User: The target is large ribosomal subunit protein uL24.

Target sequence: MARTKVHVRKGDTVLVITGKNAGKKGKVISVIPAKSRVVVEGVNVVKRHTKPTRKMPQGGIVEKEAPIHSSNVMLFCGKCNSPTRVGKKFLEDGEKVRVCKRCGETI

Starting minibinder: SLMQLFKFMLAYMKEVLRDVRAGRFDLKTVRLDLKIGRTFVESRKHVKDPEKRRLRRMIIEEMRMIEEALASQ

Predicted starting complex, target first:
Amino acid sequence: MARTKVHVRKGDTVLVITGKNAGKKGKVISVIPAKSRVVVEGVNVVKRHTKPTRKMPQGGIVEKEAPIHSSNVMLFCGKCNSPTRVGKKFLEDGEKVRVCKRCGETI
Amino acid sequence: SLMQLFKFMLAYMKEVLRDVRAGRFDLKTVRLDLKIGRTFVESRKHVKDPEKRRLRRMIIEEMRMIEEALASQ
């Protein structure tokens, strides 16, 4: 079964381009490649009731970022101050790195 | 702003088309570009502002031309 590769990685800054969170910018906290989803800090925050635990015997309400589909986001280049496409570049030692296709800066 | 996103998406699809026509592209990357564009325009099919509707149509047309250019490769 083929897996879809996502265009962003944990730690990338992304802009949400579609859906109810459009216009929000945030750092990728995690990636779920099998479902083509990403979790972005401050984006798609939902409330969950937690069951009682030893540390919180009465339970509570926590806010947590829920995943969104990776097609909703684009990599955001801070140098260009805009969303951008991901490019590839080879370093002198043969290593491949991701770059902003607009400015060429290493991501 | 939503208007700036429409303008950005149009410019983005135009850049993709240029890359495909020049033969300087990776197919997996272009398929992702088209998925992003499709998701954007489908989520906005009910937009009422005439200028945004015009830009939406232009983005759709660019994506169609990208697909035609891919098919001719």

The structures and binding outcomes are all predictions, with no affinity measurements behind them.

The first round is F40E. The binder's Phe40, on helix 2, grazes the target's Ile17 and Thr18. What happens?

Reply: Predicted affinity decreases sharply, so the starting design remains the incumbent. The variant cannot be placed reliably on the target. A charge beside nonpolar Ile17 is probably costly, since it gives up water without gaining a partner.

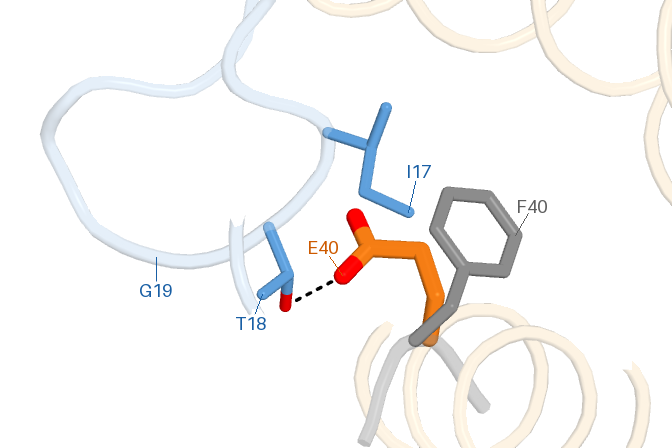
F40E near target Ile17, Thr18 and Gly19, with the old side chain gray, the new one orange and target residues blue. These views use one predicted model apiece and draw its polar contacts as dashes; the discussion ignores those that don't recur across predictions.

User: What about M9E? Met9, on binder helix 1, lightly touches target Ile17.

Reply: The modelled interaction gets much weaker, and no dependable binding pose emerges. This again suggests that the surface around Ile17 tolerates charge poorly.

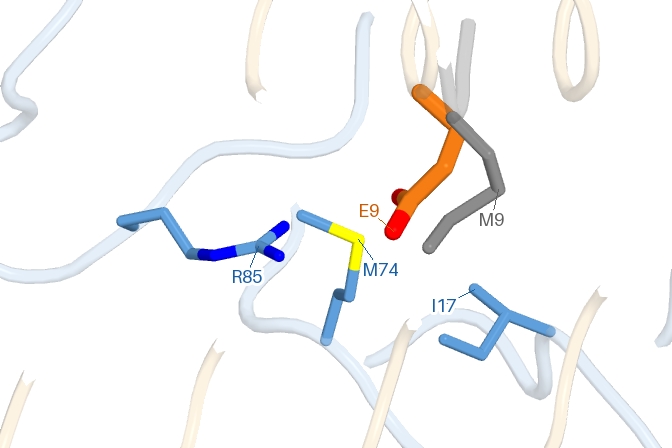
M9E beside target Ile17, Met74 and Arg85.

User: Leu32, on helix 2, rests against target His7. How does L32F do?

Reply: It comes out behind in the prediction, with its placement uncertain. The rigid, larger ring may not fit beside His7.

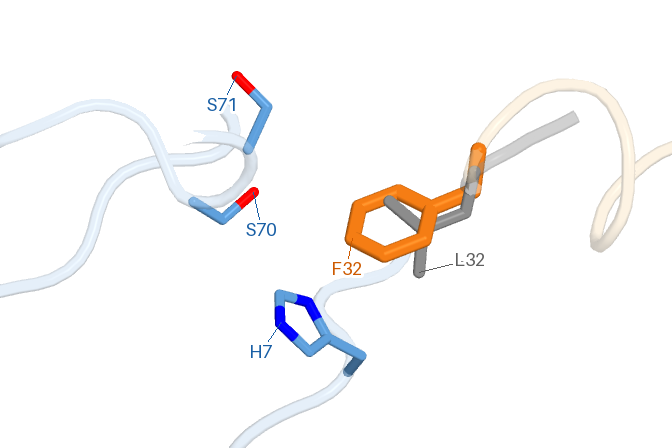
L32F with target His7, Ser70 and Ser71.

User: Next is D19F/L32N. Asp19, on helix 1, forms salt bridges with target Arg85 and Lys101, while Leu32 meets His7.

Reply: The predicted effect is strongly negative, and no trustworthy complex results. Losing the salt bridges is a plausible cause, but it cannot be separated from the change at position 32.

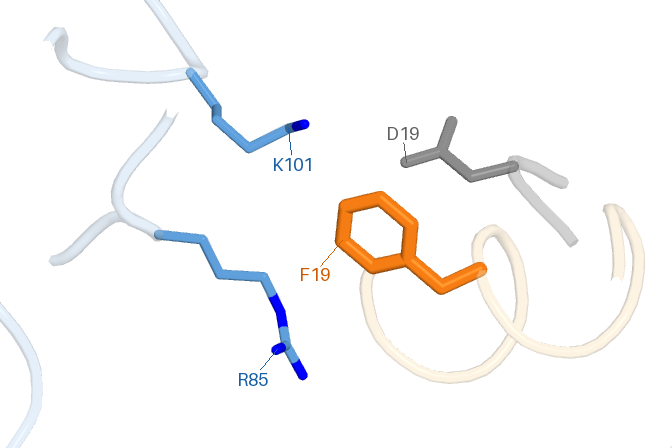
D19F with target Arg85 and Lys101.

User: And I36E? Ile36, on helix 2, lies against target Ser71.

Reply: Predicted affinity decreases. The pose is too uncertain to read contacts from, though glutamate is probably a poor substitute for nonpolar packing here.

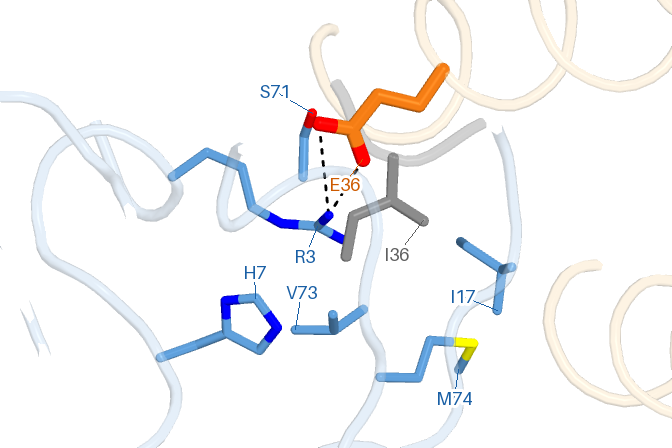
I36E among target His7, Ile17, Ser71 and Met74.

User: Ser43, further along helix 2, brushes target Thr18 and Gly19. What does S43D do?

Reply: The modelled interaction gets stronger, making this the incumbent. Asp43 sits against Thr18 and hydrogen-bonds to the Gly19 backbone. Carboxylates are good acceptors for backbone NH groups, which likely explains the gain.

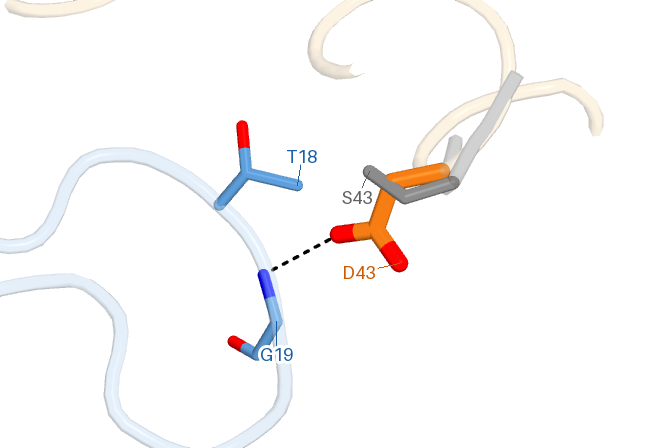
S43D beside target Thr18 and Gly19.

User: How about D19W/L32Y, replacing the aspartate paired with target Arg85 and Lys101 and the leucine on His7?

Reply: It falls far behind the incumbent in the prediction and has no reliable docking arrangement. Lost charge pairing, crowding near His7, or both could be responsible.

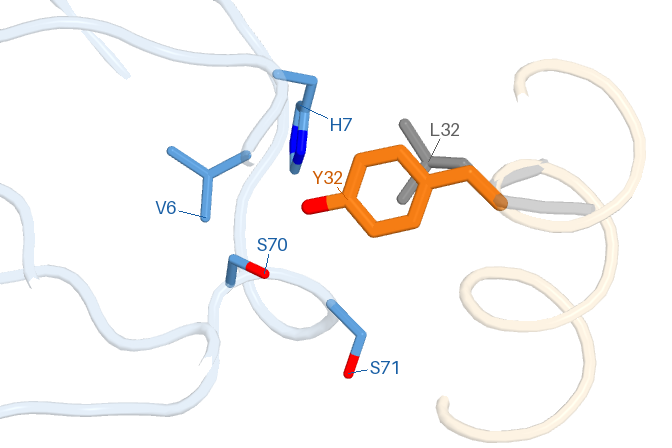
L32Y, laid onto the earlier design's pose, near target Val6, His7, Ser70 and Ser71.

User: What does F40M do to the ring's light contact with target Ile17 and Thr18?

Reply: Its predicted effect is negative. Met40 only skims Ile17. Elsewhere, binder Met9 gains contact with target Met74, Ile36 reaches target His7, and Asp43 hydrogen-bonds to Thr18, without making up the loss. Position 40 seems to benefit from an aromatic shape as well as hydrophobicity.

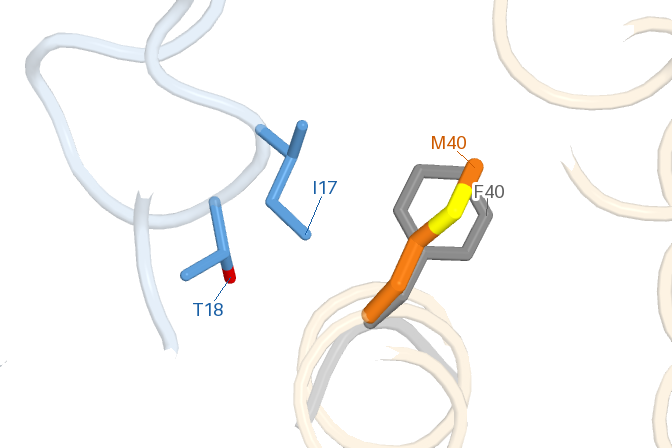
F40M next to target Ile17 and Thr18.

User: Arg44, on helix 2, hydrogen-bonds to the backbone of target Ile17. What follows from R44Y?

Reply: The modelled interaction weakens. Tyr44 makes only glancing contact with target Ile17, Thr18 and Ala22, although binder Phe40 now leans on Thr18. Tyrosine probably cannot reach the backbone carbonyl as flexible arginine does.

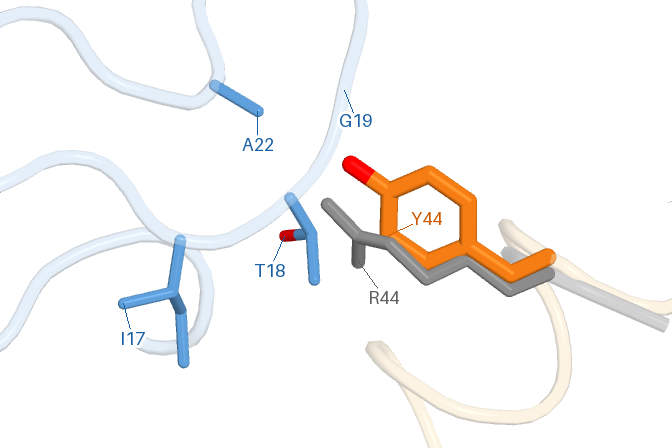
R44Y with target Ile17, Thr18, Gly19 and Ala22.

User: Thr29, on helix 2, has no consistent target contact. What about T29D?

Reply: Predicted affinity increases, and the mutation joins S43D in the incumbent. Asp29 forms a salt bridge with target Lys88, apparently putting an idle position to use against a basic surface.

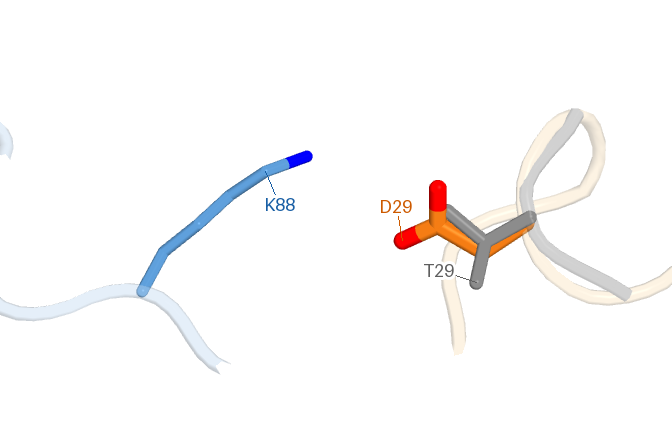
T29D with target Lys88.

User: The next round is V16T/R53Q. Val16, on helix 1, grazes target Arg85, and Arg53, on helix 3, makes no lasting contact.

Reply: This pair comes out far behind in the prediction. Thr16 still grazes Arg85, Gln53 has no stable target partner, and binder Phe40 settles against target Ile17. These contacts do not explain the loss, and neither mutation can be singled out.

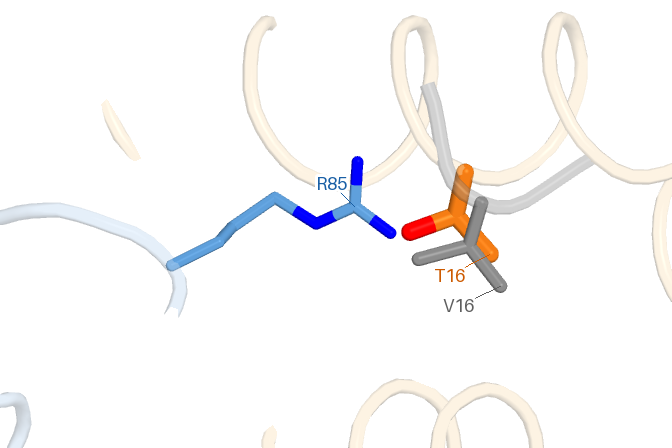
V16T beside target Arg85.

User: And K28D/L32T, both on helix 2? Lys28 has no regular target partner, and Leu32 lies on target His7.

Reply: The predicted effect is positive, so both are carried forward. Thr32 keeps the His7 contact, binder Ile36 now meets His7 too, and Asp28 stays unpaired. A smaller residue 32 may let the helix approach, or the charge reversal may suit this basic target. Their shares are unknown.

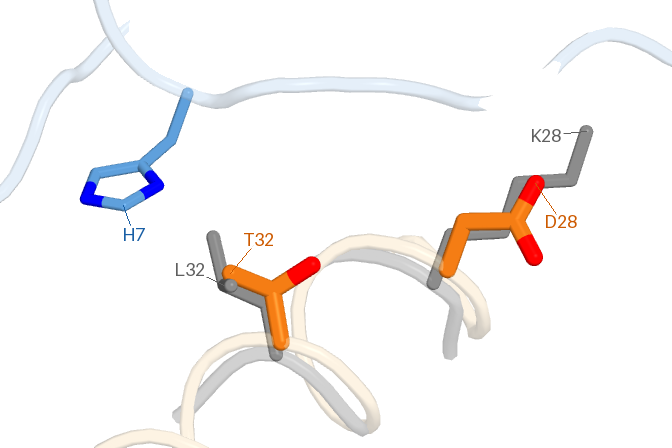
K28D/L32T with target His7.

User: What about F40Q/D43T? Phe40 now rests on target Ile17, while Asp43 contacts Thr18 and bonds to the Gly19 backbone.

Reply: Predicted affinity decreases steeply, and the binder's position becomes uncertain. The pair removes a nonpolar ring and a carboxylate facing the same target loop, and either loss could matter.

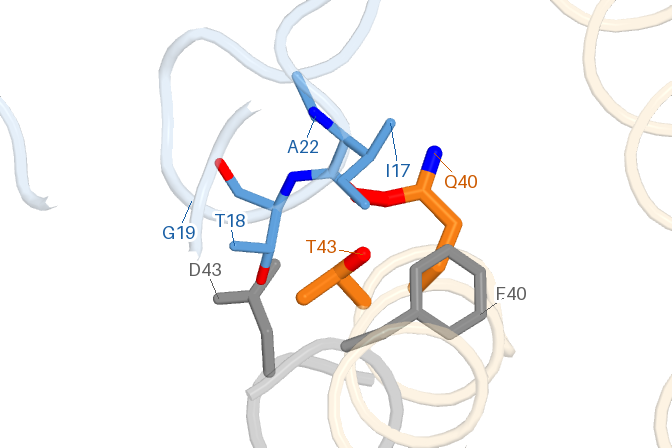
F40Q/D43T near target Ile17, Thr18, Gly19 and Ala22.

User: On helix 1, Phe8 lies against target Met74 and Pro83, and Glu15 has a salt bridge to Arg85. How does F8D/E15A fare?

Reply: It comes out ahead in the prediction and becomes the incumbent. Asp8 retains only Pro83, and Ala15 just brushes Arg85. However, binder Leu5 gains target Leu15 and Ala22, and binder Met9 gains Met74. Helix 1 may seat more snugly, though neither mutation can take the credit alone.

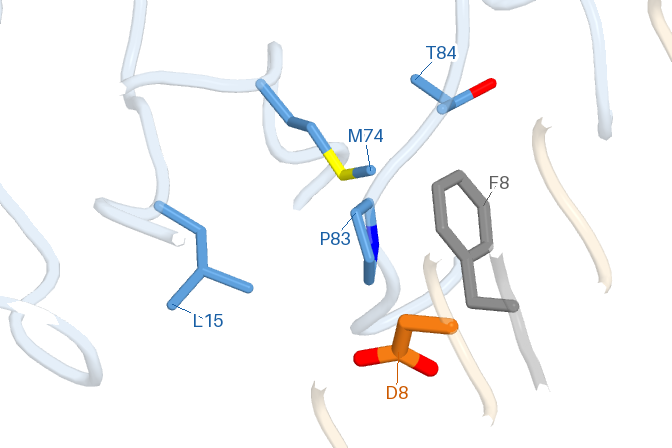
F8D among target Leu15, Met74, Pro83 and Thr84.

User: Next is I36V/D43V. Ile36 touches target His7 and Ser71, and Asp43 engages Thr18 and the Gly19 backbone.

Reply: The modelled interaction gets far weaker. Val36 keeps Ser71 but loses His7, while Val43 keeps Thr18 but has no side-chain group to bond with Gly19. Both losses may contribute.

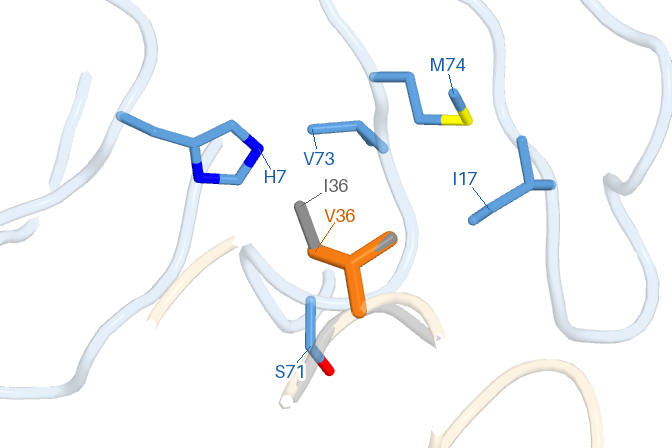
I36V with target His7, Ile17, Ser71 and Met74.

User: Leu5, on helix 1, nestles against target Leu15, Ile17 and Ala22. What does L5V do?

Reply: There is a large decrease in predicted affinity. Val5 contacts only Ile17. It is probably too short to span this nonpolar patch, and its beta branch also suits a helix less well.

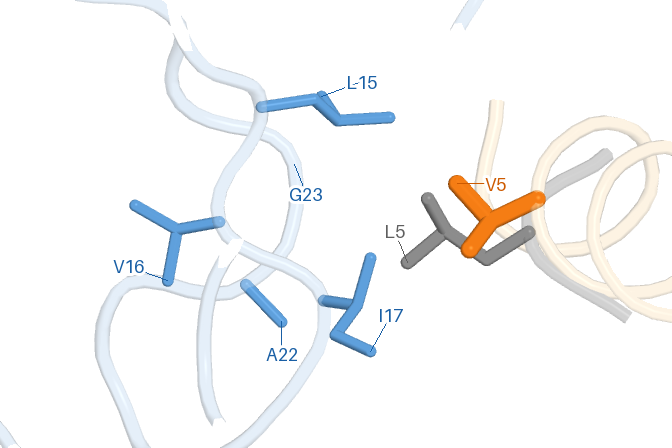
L5V near target Leu15, Ile17 and Ala22.

User: Which design is best overall, and what does this target want?

Reply: The best carries F8D/E15A/K28D/T29D/L32T/S43D and comes out far ahead of the start in the prediction.

Final sequence: SLMQLFKDMLAYMKAVLRDVRAGRFDLDDVRTDLKIGRTFVEDRKHVKDPEKRRLRRMIIEEMRMIEEALASQ

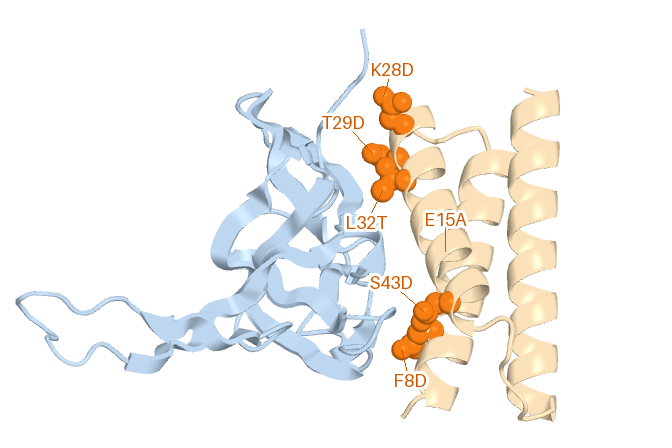
The final complex, with the target pale blue, the binder pale orange and side chains that differ from the start as orange spheres.

The predictions favor nonpolar coverage around target Ile17, supplied by binder Leu5, Met9 and Phe40. Near target His7 and Ser71, they favor Ile36 with a modestly sized residue at 32. Binder Tyr12 lies on target Met74 and Arg85, and binder Thr39 hydrogen-bonds to Ser71, though neither is varied here.

Polar groups are favored where they find partners: binder Asp43 and Arg44 at the backbone of target Gly19 and Ile17, and binder Asp19 at target Arg85 and Lys101. Asp29 also helps, although its salt bridge is not among the final model's contacts.

The predictions argue against glutamate at binder positions 9, 36 and 40, an aromatic ring at 32, shortening Leu5, and giving up the Phe40 ring or the Arg44 hydrogen bond. Val16 and Asp19 also look worth keeping, but that evidence comes only from paired mutations.